# Side-chain replacements in a nanobody against a Cellulomonas DUF4254 protein

The target is a DUF4254 domain-containing protein from Cellulomonas.

Target sequence: MPILWCAHTDADQRGLLEALADWVSWLKDRYRLDHRVVPECWAQHSELVEELSALHLAWQVAYASTSPADAALTWHERFAMARIRFGDWVARTGCRPDAHRPPL

Starting nanobody, numbered sequentially rather than by an antibody scheme: QVQLVESGGGSVQAGGSLRLSCAASGTIADFIIVGWFRQAPGKEREGVAALERLIGKTYYADSVKGRFTVSLDNAKNTVYLQMNSLKPEDTALYYCAAGALLKGSWSSAGNYDYWGQGTQVTVSA

A model of the two together, with the target as the first chain:
């Protein structure tokens, strides 16, 4: 079941971010993603939280022992498209590597 | 259906060690998060330790860091909790738990779909 972020208070969302933040840190290192794709302030941009959360849950399913052999390929295809969207969204924010700019 | 059965509980003096085991009747490899909770009389159940299986990240409550170690033996379908330097405040009923996905906090009971019946750990001063 996906996370419906908008149904949670800010305090509840901080708790829900624990697992996602750990995974995003791993993802950035594993795939060598720079700040133009996943900035340090990613958790403060609702569009990034939504898509990263969906990617995280889908990734866990894709790597479950019961998944079809091609599930990880499908995940990587969707991730490739998501990286393009992240780049576009991050470019619109004007955020710098260590300086968050509030969303418009 | 998965059944979880804990063992290895008992009584020990402060400073001692115990190793808890949690045997799964199904395939533990189907779960992303496995872990241990405990409940002392009159207290709420709390997360003790957990292991996320894909990356291999381990999580610990602050009160047990450096003393407890969670591990998994996939071949035996068994989760372990090694408890060292035990204190009287570690006295509790210890539960094994497993969840299909890790969605929120590792210490939230809501992440876990299956639960064991518990094994008692008693630490004497």

Every structure and outcome here comes from computation, and nothing said about binding has been measured.

## 1. Leu54Pro

Leu54Pro is computed to be strongly unfavorable against the starting design, which remains the reference. In the binder's CDR2, Leu54 rests against the target's Trp59 and Tyr63. With proline, the nanobody cannot be placed reliably. Proline shortens the side chain's reach and restricts the backbone, either of which might matter in this version of the loop.

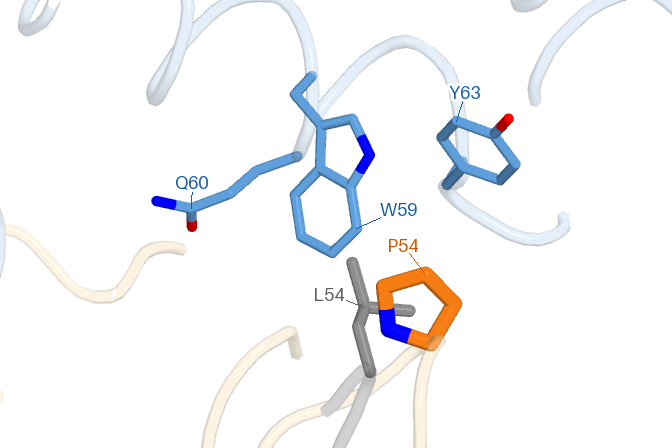
Leu54Pro beside target Trp59, Gln60 and Tyr63, with the old side chain in gray, the new one in orange and target residues in blue. Here and below, any dashes link polar atoms that lie close in one sampled model; the description keeps to bonds found in a majority of the models.

## 2. Glu52Tyr

Glu52Tyr, also in CDR2, is computed to be favorable and becomes the reference. The glutamate only grazes target Trp59, whereas tyrosine lies against Trp59 and His56 and hydrogen-bonds to the histidine. Binder Ile55 also gains contact with target Asp22. An aromatic ring with a polar tip probably suits this patch of helix better than a carboxylate does.

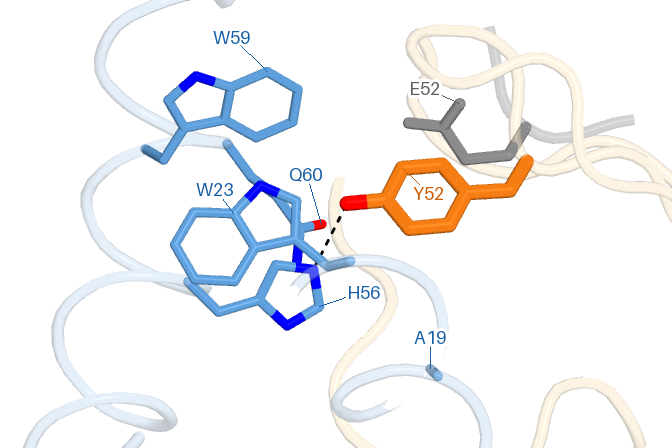
Glu52Tyr with target Ala19, Trp23, His56, Trp59 and Gln60.

## 3. Ile32Leu/Ser105Thr

The pair Ile32Leu/Ser105Thr is computed to be strongly unfavorable. In CDR1, leucine keeps isoleucine's contact with target Gln60. In CDR3, threonine hydrogen-bonds to target Glu18, which the reference's serine only brushes. These contacts do not explain the setback, and neither replacement can be singled out.

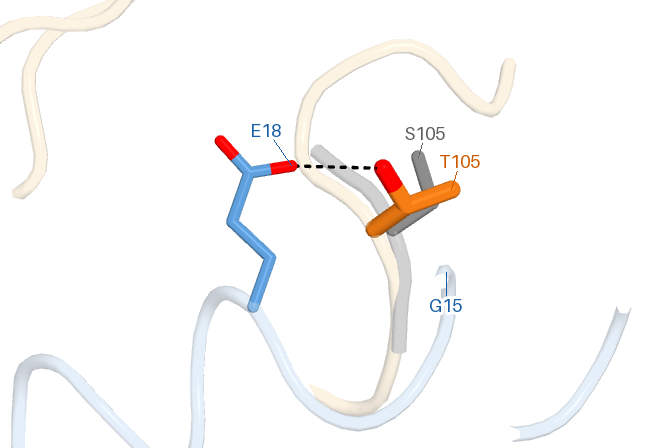
Ser105Thr near target Gly15 and Glu18.

## 4. Tyr52Asn/Lys57Arg

Tyr52Asn/Lys57Arg is computed to be very unfavorable. Asparagine gives up the tyrosine's hold on target His56 and Trp59 and finds no lasting partner. Arginine preserves the CDR2 salt bridge to target Asp22, and binder Ser105 gains a backbone hydrogen bond with target Gly15. The missing ring is the likelier cause, although arginine is not tested alone.

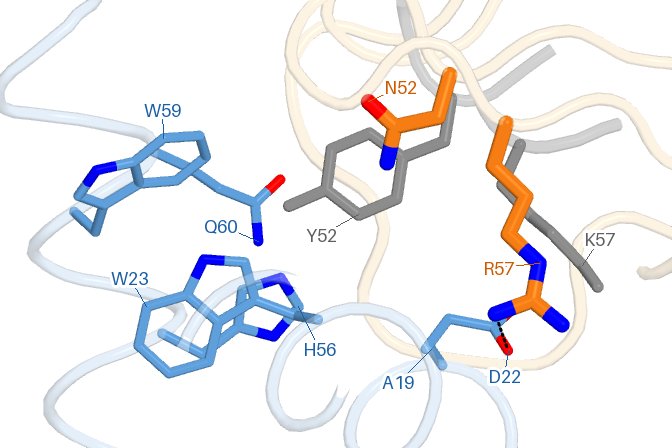
Tyr52Asn/Lys57Arg with target Asp22, Trp23, His56 and Trp59.

## 5. Ala29Ile/Tyr52Trp

Together, Ala29Ile and Tyr52Trp are computed to be strongly unfavorable, and no dependable binding arrangement emerges. In the reference, CDR1's Ala29 sits at the fringe near target Ser65, while Tyr52 hydrogen-bonds to target His56. Tryptophan is bulkier and lacks tyrosine's hydroxyl, so it may fit poorly, but the enlarged residue 29 could also be responsible.

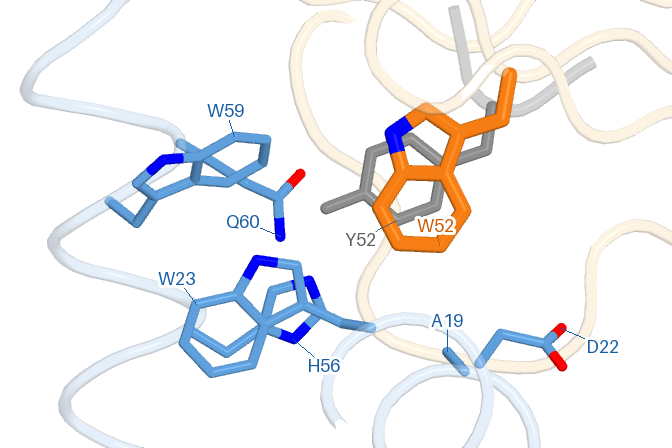
Tyr52Trp among target Trp23, His56, Trp59 and Gln60.

## 6. Tyr52Asn/Leu54Arg

For Tyr52Asn/Leu54Arg, the change is computed to be highly unfavorable. Arginine keeps leucine's contact with target Trp59 and extends to Tyr63. However, Asn52 again fails to engage the target, and binder Ile55 loses Trp59. Two poor variants now share Asn52, which suggests that a small amide cannot stand in for the tyrosine.

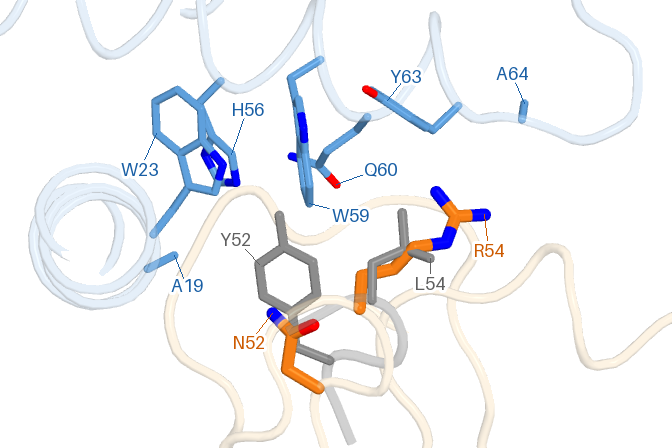
Tyr52Asn/Leu54Arg with target His56, Trp59, Gln60 and Tyr63.

## 7. Ile32Pro

Ile32Pro is computed to be about neutral, so the reference stays. Proline retains only a light touch on target Gln60, but binder Tyr52 and Leu54 both pick up that residue. Tyr52 loses Trp59, while binder Ser105 gains a backbone hydrogen bond with target Gly15. The gains and losses appear to balance.

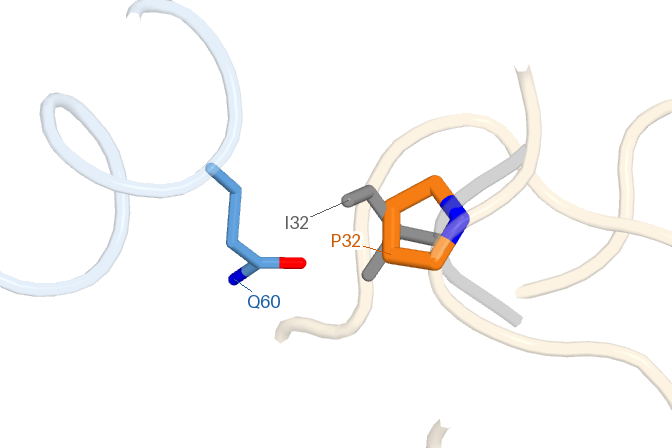
Ile32Pro next to target Gln60.

## 8. Ala29His/Asp30Glu

The CDR1 pair Ala29His/Asp30Glu is computed to be essentially neutral and is not kept. Histidine, like alanine, only skims Ser65 in a target loop. Glutamate loses the aspartate's hydrogen bond to Ser65 and lies loosely near Ser65 and Thr66. That bond seems dispensable in this setting.

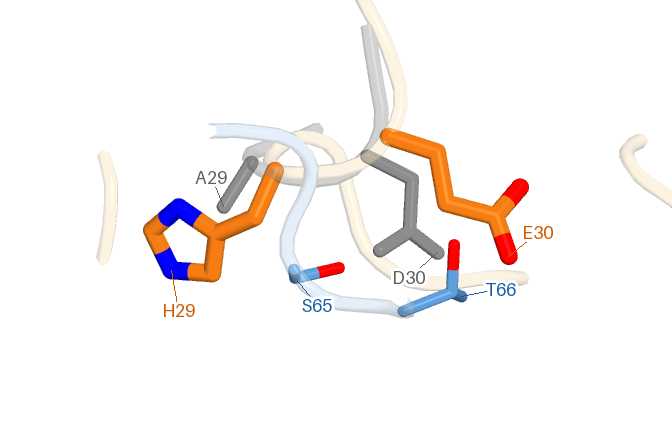
Ala29His/Asp30Glu near target Ser65 and Thr66.

## 9. Asp30Leu/Leu101Trp

Asp30Leu/Leu101Trp is computed to be unfavorable. Leu30 cannot make the side-chain hydrogen bond to target Ser65. In CDR3, Trp101 keeps leucine's contact with target Gln60 and adds Val61, but binder Tyr52 no longer nestles against target His56. Since the previous variant loses the Ser65 bond at little cost, the cause may be the larger ring or a greasy residue beside a polar loop.

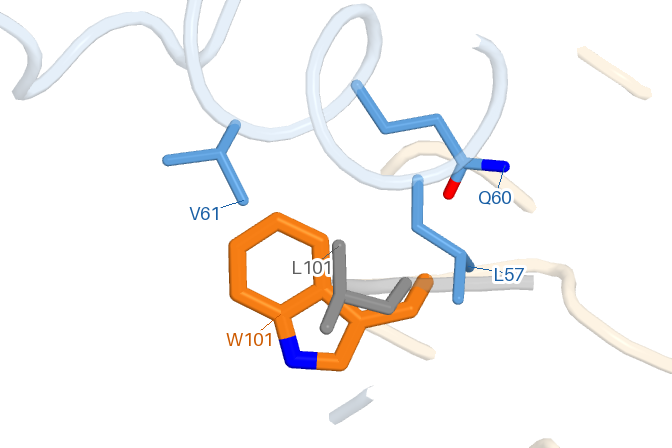
Leu101Trp with target Leu57, Gln60 and Val61.

## 10. Ser105Val

On its own, Ser105Val is computed to be neutral, leaving the reference unchanged. Serine hovers near target Gly15, Leu16 and Glu18, and valine settles onto Gly15, so the hydroxyl seems unnecessary. Valine resembles threonine in shape, which hints that Ile32Leu contributes to the loss in variant 3, though it does not prove it.

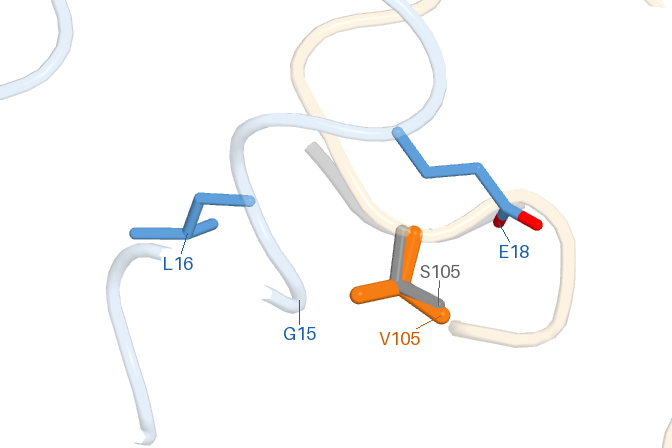
Ser105Val beside target Gly15, Leu16 and Glu18.

## 11. Ile55Ser/Ser105Asp

Ile55Ser/Ser105Asp is computed to be strongly unfavorable, with no trustworthy placement of the binder. In the reference, Ile55 of CDR2 fits against target Asp22, Trp23, Trp26 and Trp59. Serine would leave much of that aromatic surface uncovered, and Asp105 would bring a negative charge near target Glu18. Either could account for the result.

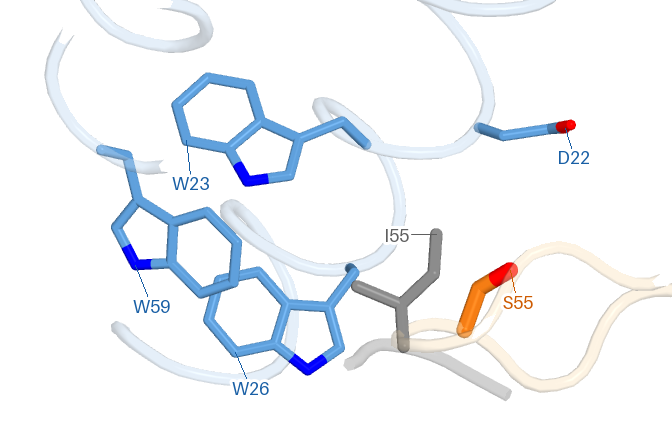
Ile55Ser with target Asp22, Trp23, Trp26 and Trp59.

## 12. Leu54Pro/Leu102Trp

Leu54Pro/Leu102Trp is computed to be favorable, and both replacements join Tyr52 in the new reference. Proline meets target Trp59 and Tyr63, where leucine had been reaching only Trp59. In CDR3, Trp102 keeps leucine's contact with target Ala19 and its backbone hydrogen bond to Gln60.

The neighbors adjust too. Binder Asp30 gains a hydrogen bond to the backbone of target Ser65. Binder Tyr52 trades its packing against target His56 for Trp23, while still hydrogen-bonding to the histidine. Binder Ile55 loses target Trp59, and binder Lys103 loses a hydrogen bond to the backbone of target Met1.

The credit cannot be divided between the two replacements. Proline fares badly in variant 1, so its effect apparently depends on the company of Tyr52, Trp102 or both.

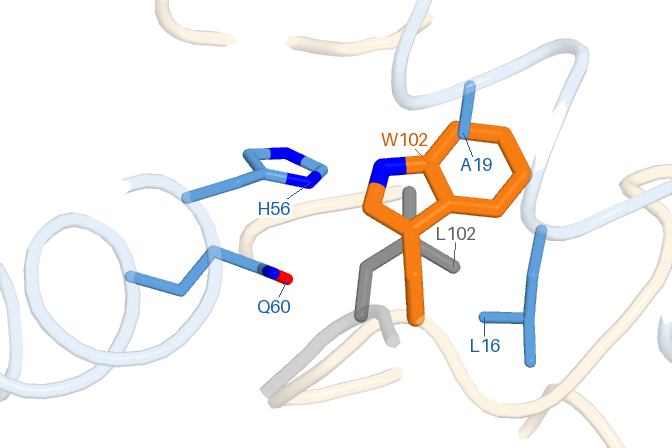
Leu102Trp among target Leu16, Ala19, His56 and Gln60.

## 13. Ala29Ile/Lys57Tyr

Against the new reference, Ala29Ile/Lys57Tyr is computed to be very unfavorable. Tyr57 still touches target Asp22 but cannot form lysine's salt bridge. Ile29 remains peripheral, yet its neighbor Asp30 loses its hydrogen bonds to target Ser65, and binder Tyr52 loses target Trp23. The missing charge is a plausible cause, though Ile29 also appears in the poor variant 5.

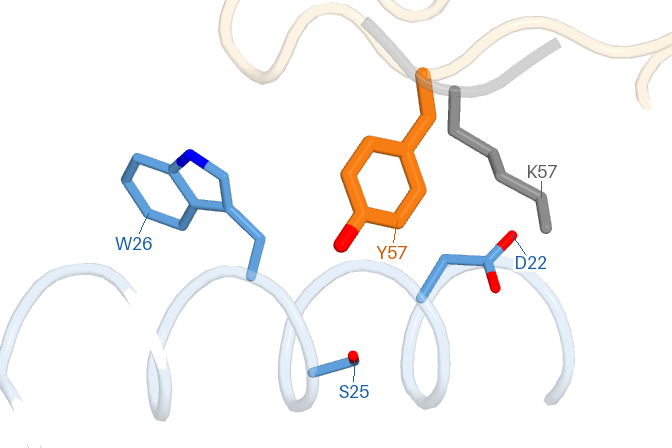
Lys57Tyr with target Asp22, Ser25 and Trp26.

## 14. Arg53Phe

The single CDR2 replacement Arg53Phe is computed to be strongly unfavorable. Arginine lies against target Tyr63, whereas phenylalanine makes no persistent contact. Binder Asp30 also loses its bond to the backbone of target Ser65, and binder Tyr52 loses target Trp23. A long, flexible cation may reach the tyrosine ring in a way that a rigid aromatic cannot.

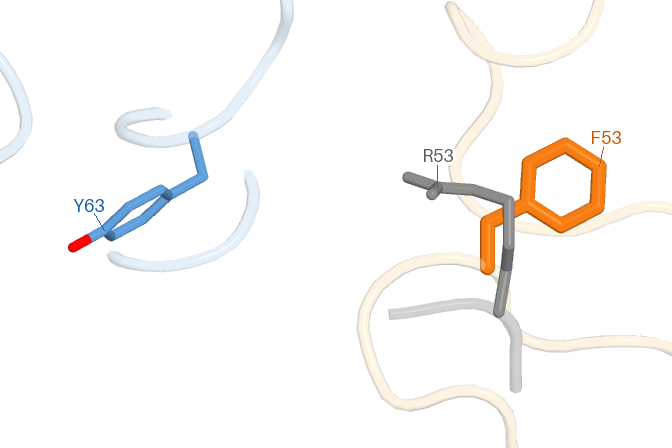
Arg53Phe next to target Tyr63.

## 15. Ile32Leu/Ser105Tyr

Ile32Leu/Ser105Tyr is computed to be highly unfavorable. Leu32 keeps target Gln60 but drops Tyr63. Tyr105 goes beyond serine's faint contacts, covering target Gly15 and hydrogen-bonding to Glu18. The nanobody shifts, and although its Leu101 gains target Val61, its Tyr52 loses Trp23 and Trp59 and its Asp30 loses the Ser65 backbone. The new contacts seem a poor trade for the old ones.

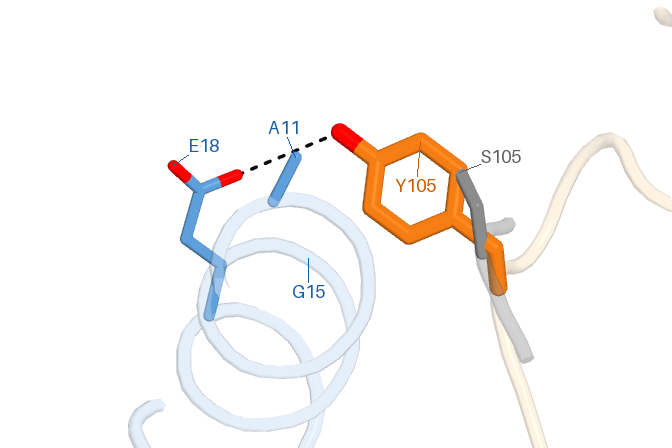
Ser105Tyr near target Ala11, Gly15 and Glu18.

## 16. Leu101Arg/Lys103Ser

In CDR3, Leu101Arg/Lys103Ser is computed to be strongly unfavorable. Residue 101 moves from target Gln60 to Val61. Ser103 touches target Ile3, in place of lysine's glancing contacts with His8, Asp12 and Leu16. Binder Tyr52 gains a hydrogen bond to Gln60 but separates from Trp23 and Trp59. That lost aromatic packing may explain the decline, whichever replacement causes it.

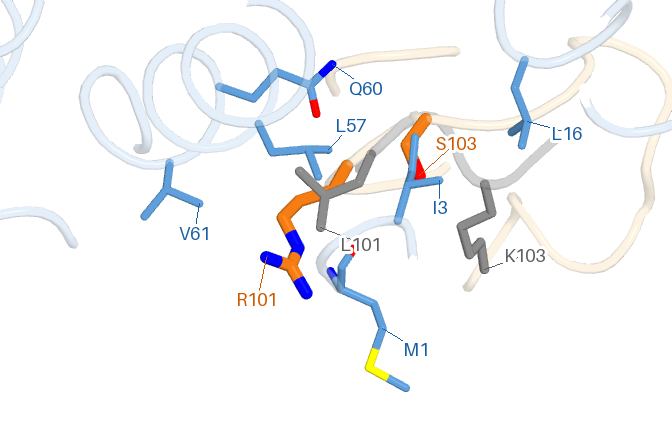
Leu101Arg/Lys103Ser with target Ile3, Leu16, Gln60 and Val61.

## 17. Gly104Ser

Gly104Ser is computed to be roughly neutral and is not carried forward. This CDR3 glycine sits lightly against target Asp12, Gly15 and Leu16, and serine makes firmer contact with Asp12. There seems to be room for a small side chain, but little to gain from it.

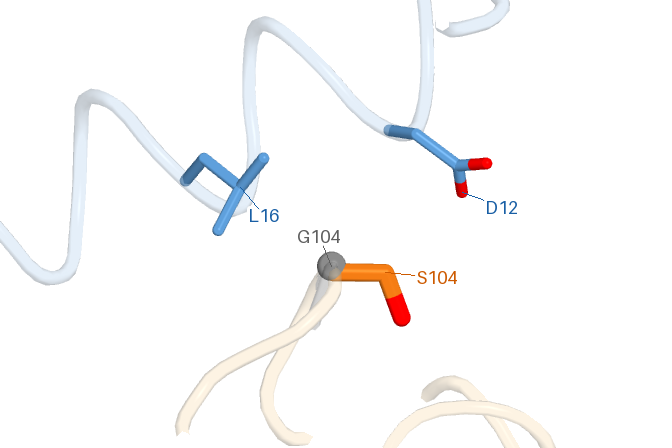
Gly104Ser beside target Asp12 and Leu16.

## 18. Gly104Trp

At the same position, Gly104Trp is computed to be very unfavorable. The ring reaches target His8 and Leu16, and binder Lys103 regains its bond to the backbone of target Met1. But the nanobody moves, pulling its Tyr52 off Trp23 and Trp59 and breaking the bond from its Asp30 to the Ser65 backbone. Since serine is tolerated, bulk is the probable problem.

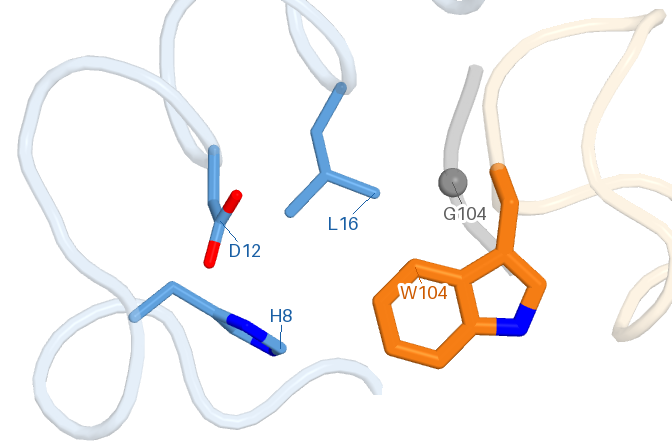
Gly104Trp with target His8, Asp12 and Leu16.

## 19. Ile55Leu/Tyr59Phe

Ile55Leu/Tyr59Phe, both in CDR2, is computed to be strongly unfavorable and leaves the binder's position uncertain. In the reference, Ile55 fits against target Asp22, Trp23 and Trp26, while binder Tyr59 touches Glu18 and hydrogen-bonds to Asp22. Leucine moves a branch point and phenylalanine removes the bonding hydroxyl. Both are conservative changes, so at least one of these sites seems to be exacting.

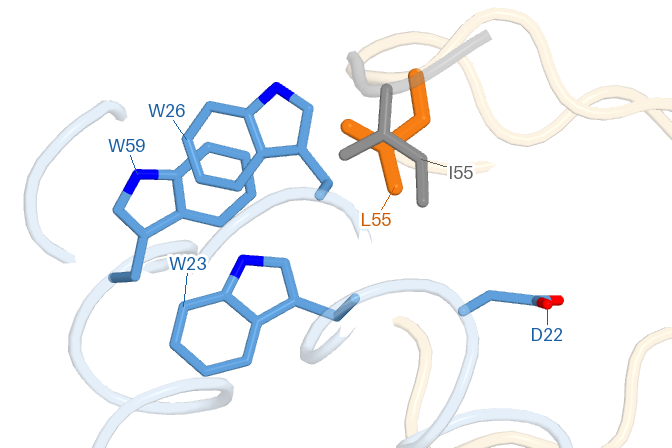
Ile55Leu with target Asp22, Trp23, Trp26 and Trp59.

## What the target wants

The best design is variant 12, carrying Glu52Tyr/Leu54Pro/Leu102Trp. It is computed to be far more favorable than the start, and its interface is predicted with confidence.

Final sequence: QVQLVESGGGSVQAGGSLRLSCAASGTIADFIIVGWFRQAPGKEREGVAALYRPIGKTYYADSVKGRFTVSLDNAKNTVYLQMNSLKPEDTALYYCAAGALWKGSWSSAGNYDYWGQGTQVTVSA

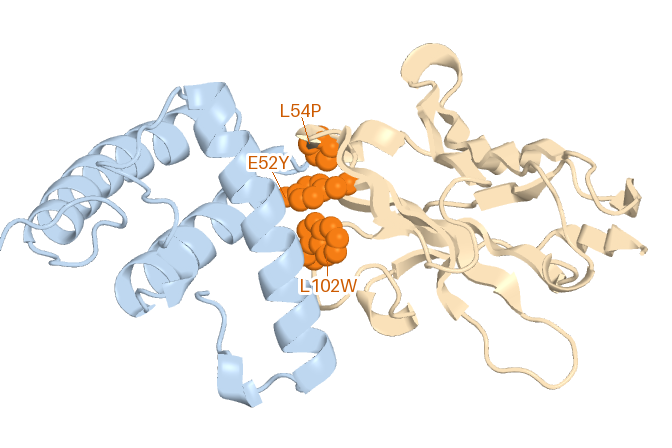
The final complex, with the target in pale blue, the binder in pale orange and side chains that differ from the start as orange spheres.

The predictions favor a CDR2 that fits closely against the target's aromatic helical surface. The clearest preference is for tyrosine at binder position 52, which contacts target Trp23 and Trp59 and hydrogen-bonds to His56. Arg53 against target Tyr63 and Ile55 against Trp23 and Trp26 look worth keeping, and Pro54 is favored only alongside Tyr52 and Trp102. Target Asp22 appears to want a positive charge at binder position 57 and a hydroxyl at 59, although that evidence comes from paired replacements.

In CDR3, the favored design has Leu101 against target Gln60, and Trp102 over Ala19 with its backbone bonded to Gln60. In CDR1, Ile32 meets target Gln60 and Tyr63, and Asp30 bonds to Ser65. Some edge positions appear more forgiving, accepting Pro32, His29 with Glu30, Ser104 or Val105 without clear benefit.

The predictions argue against phenylalanine at binder position 53 and tryptophan at 104, and less directly against Asn52, Leu32, Ile29 and replacements at 55 or 101. Above all, they disfavor gaining a contact at the edge while Tyr52 is drawn away from both of the target tryptophans it touches.